Designing a minibinder for a Burkholderiaceae DUF3717 domain-containing protein

Target sequence: MTVYTIEQVEAAINYWRVHDATGEDAALCASARVLADVYGLMIYHHASSVSAGTFTAEQLRAVEVGLTQAAQSSGH

Starting binder sequence: NNEEEREKKLAEKAIKIAENFLPLIKSGEYELTSRRLNVIEVIMESAGEKVKRYGKKLGEKFKELMKEFYKEIKKRLPGSSEVKEFEDFLKKLL

Structure prediction before any mutation:
């Protein structure tokens, strides 16, 4: 079972916020907005992590893409 | 119908999330940093969209909460360019 830390959720949200500059705020911001629901519940419950099993399909895609893109390195 | 009731509950939840967030910032349990300000903006934008759909009374409560957030952010990150950006963001949101 995949578990995401609050810092990972934050990183994914920051990725999508940066990439919402295309002028399609509703389309690109949707990924950030679905993750905002996750983050808000984590704050409400004082949770430092959350299980992927609780995510909707949109939330799962948003966090996985956001983390992959945020973790992209300039290495090799 | 069930869709409308579900969306109203989401708007009420968004207000509750903001209400829970504020005391955590005031107490220092939630460390307010410039990076986290970006996350807060996304959360508040999402909450604002939900709240605006479901009534003037919820919208007024949300505006008061956002003013409280601005006061706390300004107190904790004085003189940062991120505070000015957050202020501009709130003007657009409200």
């Amino acid at each position: 079972m995949t578990v995401y830390t609050i810092e990972q959720v934050e990183a994914a949200i920051n990725y999508w916020r940066v990439h919402d500059a295309t002028g399609e705020d509703a389309a690109l911001c949707a990924s950030a907005r679905v993750l905002a629901d996750v983050y808000g519940l984590m704050i409400y419950h004082h949770a430092s992590s959350v299980s992927a099993g609780t995510f909707t399909a949109e939330q799962l895609r948003a966090v996985e893409v956001g983390l992959t893109q945020a973790a992209q390195s300039s290495g090799h | 119908n069930n869709e409308e009731e579900r969306e109203k509950k989401l708007a009420e939840k968004a207000i509750k999330i903001a209400e829970n967030f504020l005391p955590l910032i005031k107490s220092g349990e939630y460390e307010l940093t410039s990076r986290r300000l970006n996350v807060i903006e996304v959360i508040m934008e999402s909450a604002g969209e939900k709240v605006k759909r479901y009534g003037k009374k919820l919208g007024e409560k949300f505006k008061e909460l956002m003013k409280e957030f601005y006061k706390e952010i300004k107190k904790r990150l004085p003189g940062s360019s991120e505070v000015k950006e957050f202020e501009d963001f709130l003007k657009k949101l409200l």

All structures and binding outcomes here are computed predictions, not measurements.

1. Could you say whether p.Glu87Leu is predicted to favour binding? It comes out neutral, so the starting design remains the current lead. Neither glutamate nor leucine at this site in binder helix 4 keeps contact with the target.

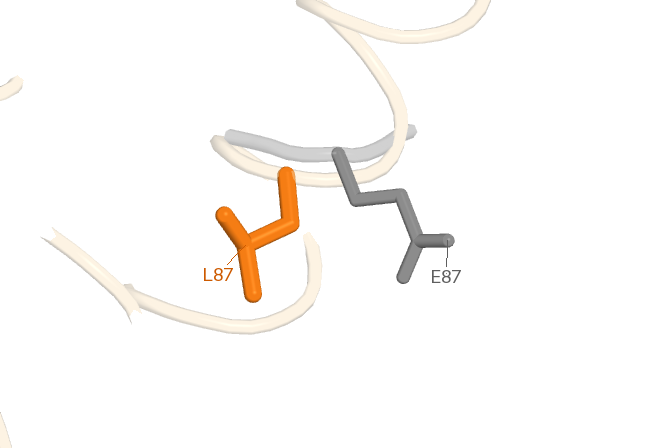
Close-up of p.Glu87Leu, with no target residue near enough to draw; close-ups show old side chains gray, new ones orange and target residues blue. Throughout, dashed lines are the polar contacts of just the one model drawn; the text counts only contacts that most of the models share.

2. Does p.Arg36Met weaken or strengthen the modelled association? It weakens it greatly and is discarded. In binder helix 2, Arg36 lies against target Glu10 and forms a salt bridge with it. Uncharged methionine cannot make that bridge, a likely cause, though the model cannot place this candidate reliably.

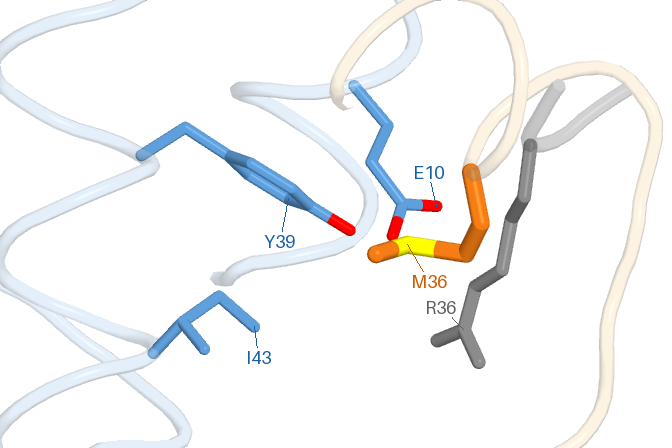
p.Arg36Met overlaid on the earlier design's pose, with target Glu10, Tyr39 and Ile43.

3. Does p.Ile43Val raise, lower or preserve predicted binding? It raises it, and this candidate becomes the current lead. Isoleucine in binder helix 2 touches target Ala36 and Tyr39, while valine here keeps only Ala36. The smaller hydrophobic side chain may fit more comfortably, but the contacts alone do not explain the gain.

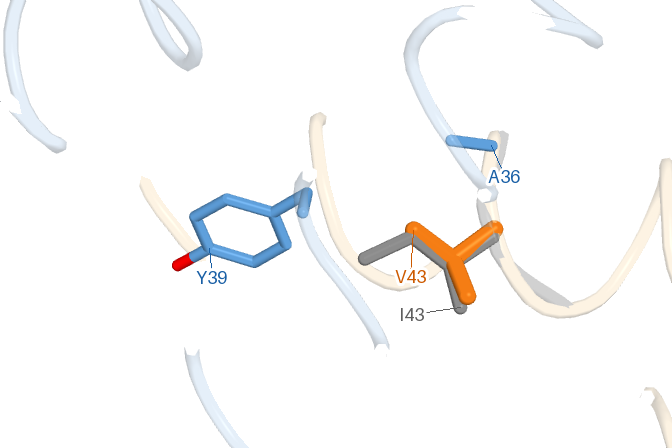
p.Ile43Val with target Ala36 and Tyr39.

4. Would dropping p.Asn38Asp mean missing a better predicted binder? No, it performs about the same and is set aside. Asparagine in binder helix 2 grazes target Asn14 and Arg17, whereas aspartate forms a salt bridge with Arg17. Binder Val43 regains target Tyr39, but binder Glu41 loses its own bridge to Arg17, so the changes may cancel.

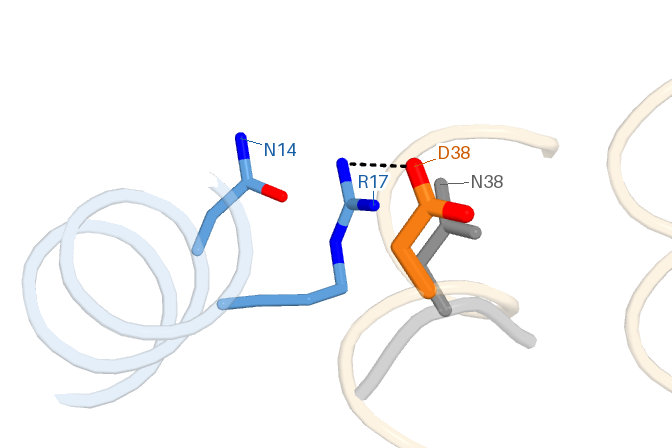
p.Asn38Asp with target Asn14 and Arg17.

5. Are p.Lys16Arg and p.Val42Asn together a favourable change in the model? No, they are strongly unfavourable and are discarded. Binder Lys16 only brushes target Tyr44, but binder Val42 nestles against target Ile13, Arg17 and Ala32. Polar asparagine plausibly suits that largely nonpolar patch poorly, though the candidate's placement is uncertain and neither mutation is tested alone.

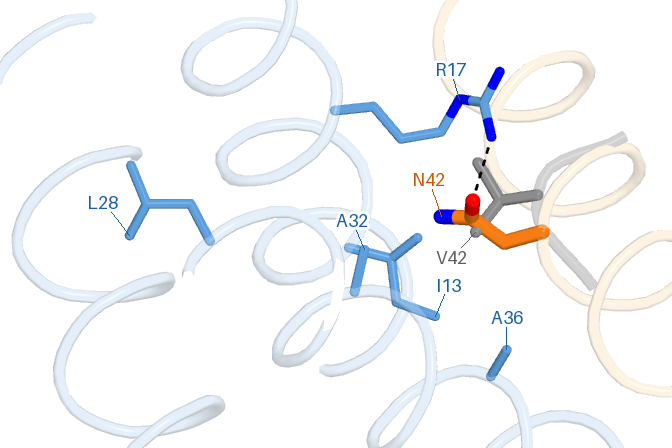
p.Val42Asn with target Ile13, Arg17, Leu28, Ala32 and Ala36.

6. Does combining p.Glu49Asp and p.Lys92Gln weaken or strengthen predicted association? It does neither, and the current lead stands. The shorter acid at binder position 49 keeps the salt bridge to target Arg33, suggesting that charge matters more than reach. Binder position 92 has no lasting contact in either form.

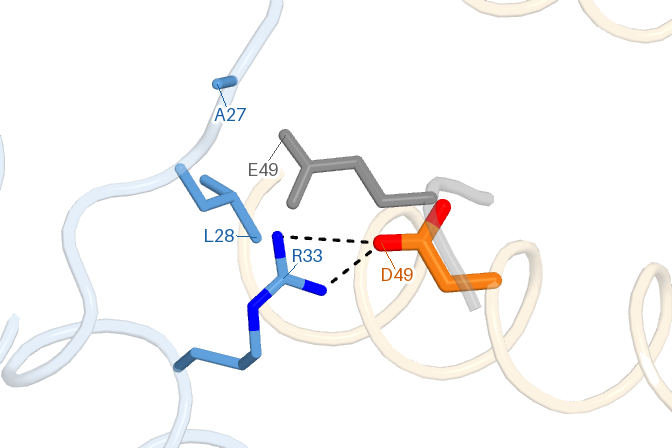
p.Glu49Asp with target Ala27, Leu28 and Arg33.

7. Do p.Tyr30His and p.Val42Ile raise, lower or preserve computed binding? They lower it and are not kept. Tyr30, in a binder loop, hydrogen-bonds to target Tyr39 and rests against both it and target Ile43. Histidine may fall short of those contacts, or isoleucine may crowd binder Val42's site. No dependable structure emerges to distinguish these explanations.

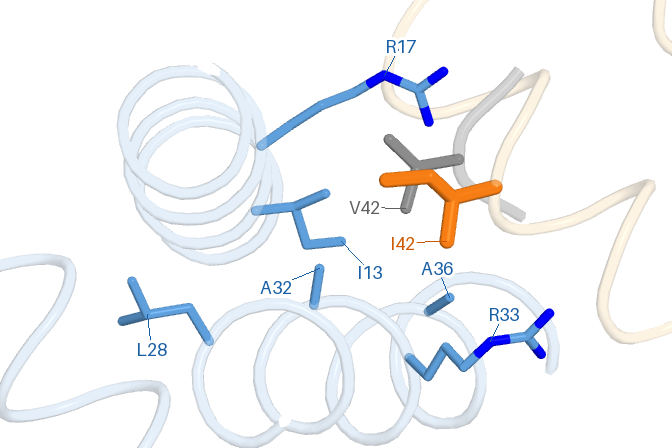
p.Val42Ile with target Ile13, Arg17, Ala32 and their neighbours.

8. If I drop p.Asn20Thr with p.Asp88Lys, do I miss a better binder? Yes, the pair is predicted to bind better and joins the current lead. In binder helix 1, threonine retains asparagine's contact with target Tyr44 and adds target Ile43, perhaps through its methyl group. Binder position 88 stays off the interface, but the two effects are not separated.

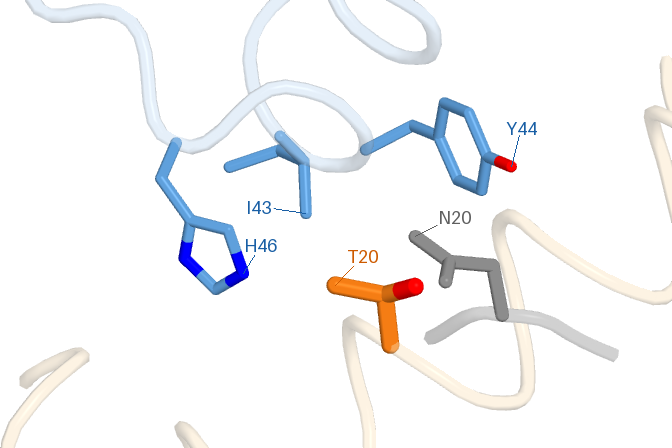
p.Asn20Thr with target Ile43, Tyr44 and His46.

9. Could you say whether p.Asn38Tyr plus p.Glu85Ala favours modelled binding? The pair is neutral and is left out. Binder position 38 trades a backbone hydrogen bond with target Arg17 for packing against target Ile13 and Arg17, while position 85 loses a faint Arg17 contact. Binder Val42 exchanges target Ile13 for Ala36, and binder Ser46 gains a hydrogen bond to target Asp37. The gains and losses appear to balance.

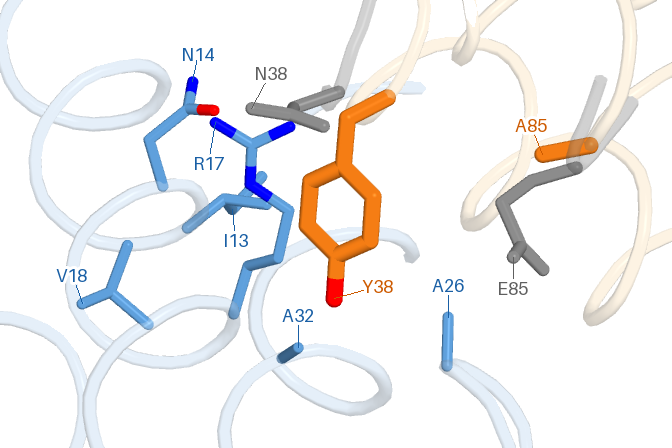
p.Asn38Tyr and p.Glu85Ala with target Ile13, Asn14, Arg17 and their neighbours.

10. Does the candidate with p.Val39Thr and p.Glu49Thr associate more weakly or more strongly? More weakly, by prediction, so it is discarded. In binder helix 2, Thr39 keeps valine's contacts with target Glu10, Ile13 and Tyr39, but Thr49 loses the salt bridge to target Arg33. Either that loss or a hydroxyl in a hydrophobic spot could be responsible.

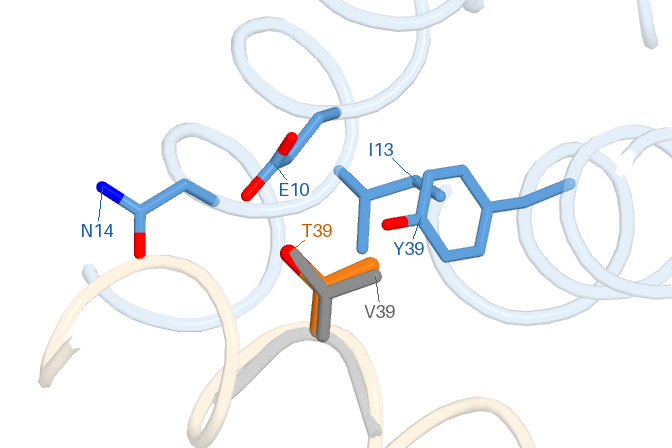
p.Val39Thr with target Glu10, Ile13, Asn14 and Tyr39.

11. Do p.Leu24Asn and p.Val39Arg raise, lower or preserve expected binding? They lower it sharply and are discarded. Binder Leu24 leans on target His46, and binder Val39 fits among target Glu10, Ile13 and Tyr39. Bulky, charged arginine probably fits badly there, though losing leucine may also hurt, and the model finds no trustworthy arrangement.

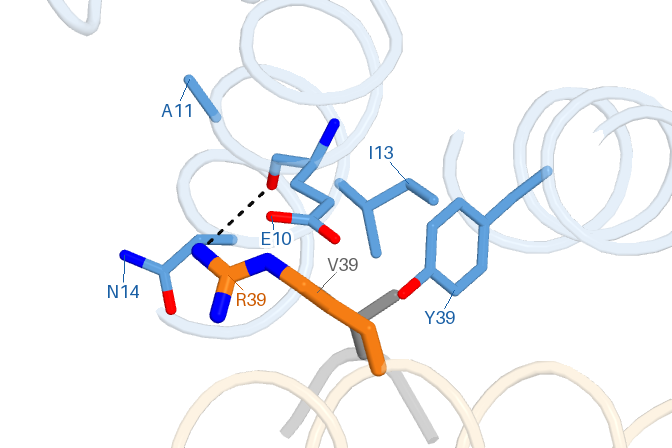
p.Val39Arg with target Glu10, Ile13, Tyr39 and their neighbours.

12. Would dropping p.Asn38Gly with p.Glu45Lys mean missing a better binder? Yes, predicted binding improves, and both enter the current lead. In binder helix 2, Lys45 reaches target Leu28, probably using its long hydrocarbon stem, where glutamate had no stable contact. Gly38 only skims target Asn14 and Arg17, and both the backbone hydrogen bond and binder Glu41's bridge to Arg17 disappear. Neither mutation can be credited alone.

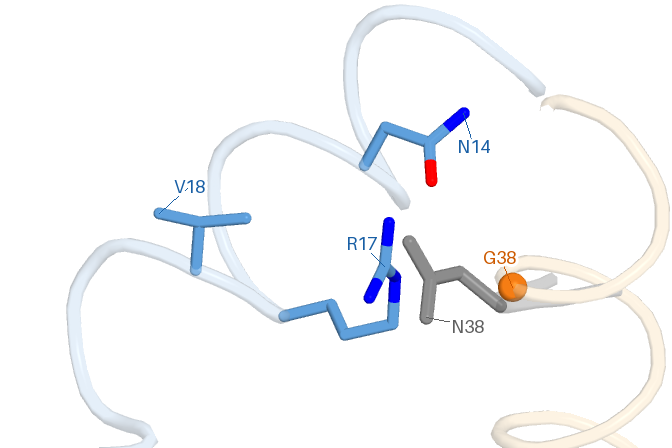
p.Asn38Gly with target Asn14, Arg17 and Val18.

13. Is p.Gly38Asp a favourable change in the model? It is neutral, and the current lead keeps glycine. Binder Asp38 replaces glycine's glancing contacts with packing and a salt bridge to target Arg17. The cost of drawing charged groups out of water may offset the attraction.

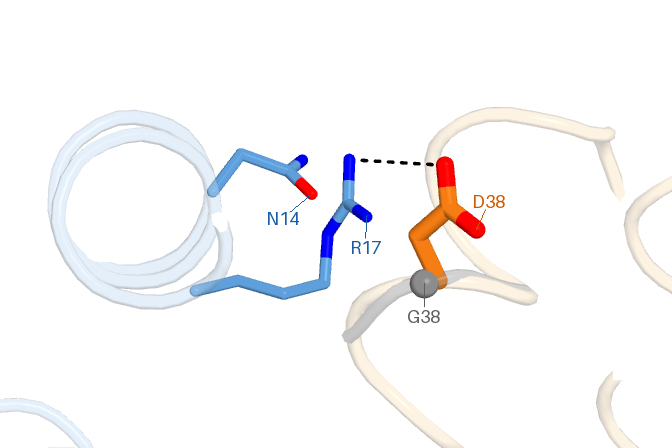
p.Gly38Asp with target Asn14 and Arg17.

14. Does p.Ile17His with p.Gly38Asp weaken or strengthen predicted association? It strengthens it, giving a new current lead. In binder helix 1, isoleucine touches only target Gly40, while histidine's flat ring also meets target Leu41 and Tyr44. Binder Asp38 again bridges to target Arg17; since it is neutral alone, histidine probably drives the gain. This comes despite binder Lys13, Leu24 and Arg35 losing contacts with target Leu41, His46 and Asn14, respectively.

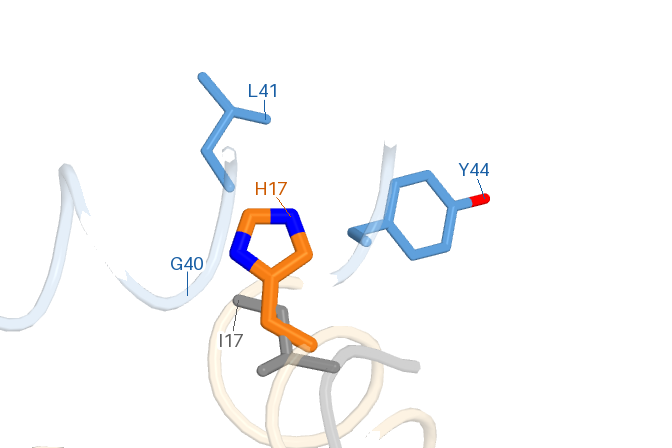
p.Ile17His with target Gly40, Leu41 and Tyr44.

15. Does p.Leu94Asn raise, lower or preserve computed binding? It lowers it, so leucine stays. The binder's last residue makes no sustained target contact in either form, which leaves the decline unexplained by the interface.

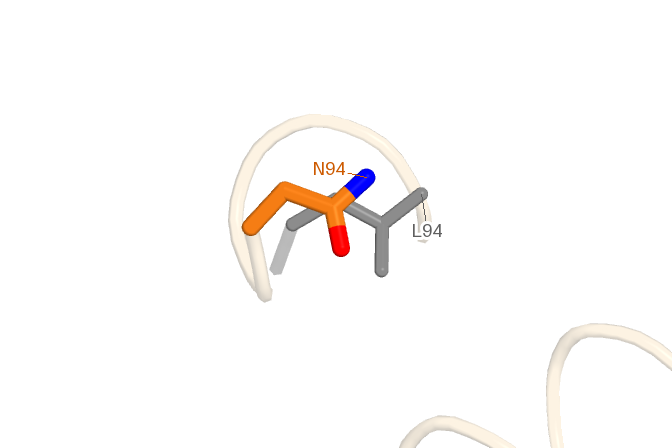
p.Leu94Asn, with no target residue near enough to draw.

16. If I drop p.Leu10Lys with p.Ser46Ala, do I miss a better binder? No, predicted binding is about the same, and the current lead stands. Binder position 10 stays clear of the target. Binder Ser46 lightly touches target Leu28, Arg33, Ala36 and Asp37; alanine keeps only Leu28 and Ala36, suggesting that the hydroxyl adds little.

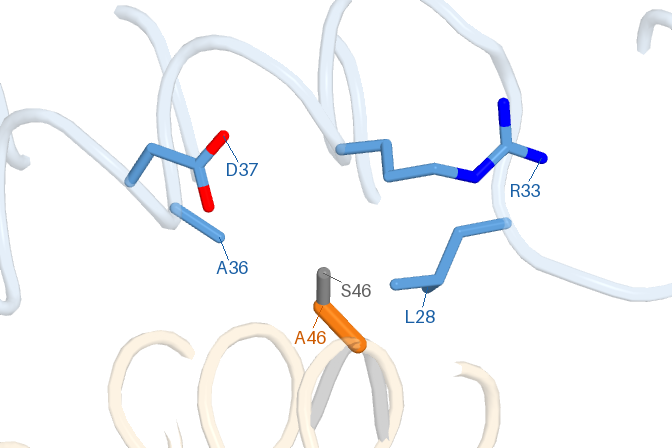
p.Ser46Ala with target Leu28, Arg33, Ala36 and Asp37.

17. Could you say whether p.Lys13Leu plus p.Phe21Leu favours predicted binding? No, the pair is unfavourable and is discarded. In binder helix 1, position 13 has no persistent contact either way, while Phe21 spans target Tyr39 and Ile43 and leucine reaches only Ile43. Binder Lys16 also loses target Tyr44. Contacts gained by binder Leu24 and Arg35 apparently fail to compensate.

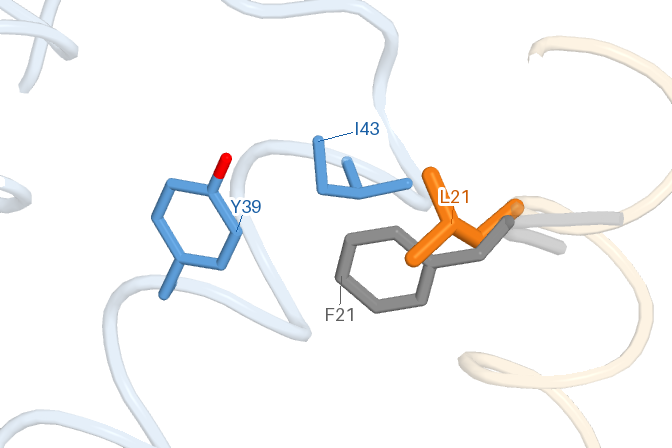
p.Phe21Leu with target Tyr39 and Ile43.

18. Does p.Phe21Leu with p.Arg35Ser weaken or strengthen the modelled association? It weakens it, and neither is kept. Binder position 35 merely shifts a faint contact from target Ala11 to Asn14, and binder Leu24 regains target His46. Binder Leu21 again misses target Tyr39. Both candidates carrying it decline, which implicates the lost aromatic ring, although this mutation is never tested alone.

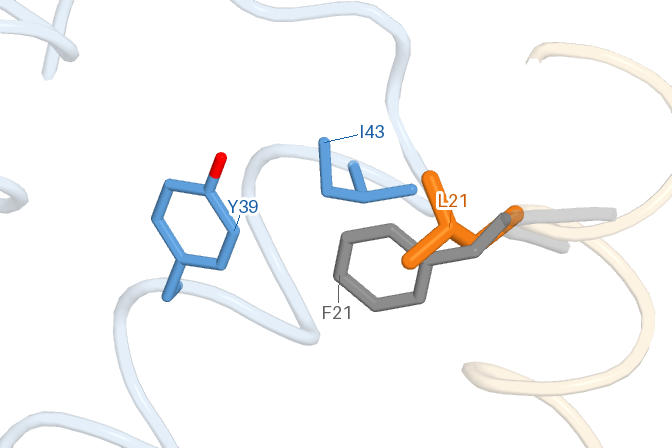
p.Phe21Leu with target Tyr39 and Ile43.

Which design is best overall? Candidate 14 is predicted to bind far better than the start, with a confidently modelled interface. Relative to the start, it carries p.Ile17His, p.Asn20Thr, p.Asn38Asp, p.Ile43Val, p.Glu45Lys and p.Asp88Lys.

Final binder sequence: NNEEEREKKLAEKAIKHAETFLPLIKSGEYELTSRRLDVIEVVMKSAGEKVKRYGKKLGEKFKELMKEFYKEIKKRLPGSSEVKEFEKFLKKLL

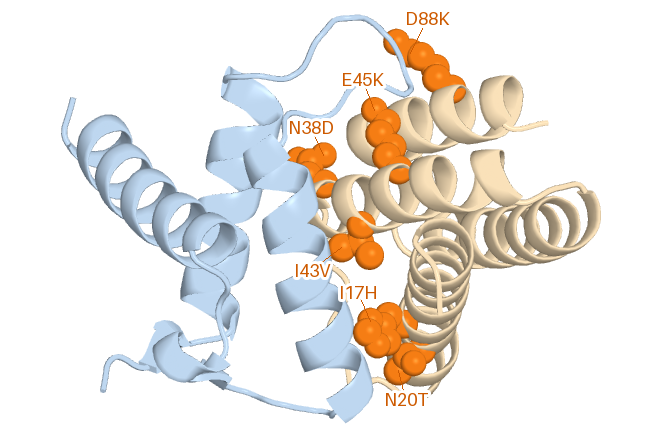
The final complex, with the target pale blue, the binder pale orange and side chains that differ from the start as orange spheres.

What does this target want from a binder? The predictions favour compact hydrophobic side chains in binder helix 2, with valines at 39, 42 and 43 covering target Ile13, Ala32, Ala36 and Tyr39. They favour aromatic rings at binder positions 21 and 30 against target Tyr39 and Ile43, and histidine at 17 against target Gly40, Leu41 and Tyr44. Binder Thr20 beside target Ile43 and Lys45 beside target Leu28 also appear suitable, though each arrives with another mutation.

Around this core, the models favour complementary charges: binder Arg36 for target Glu10, and an acid at binder position 49 for target Arg33. Binder Lys50 pairs with target Asp37 but is never varied, while binder position 38 tolerates several side chains. The predictions argue against removing the charge at binder position 36 or 49, putting polar residues at 39 or 42, shrinking the rings at 21 or 30, or replacing Leu94 with asparagine. Only the warnings about positions 36 and 94 rest on single mutations.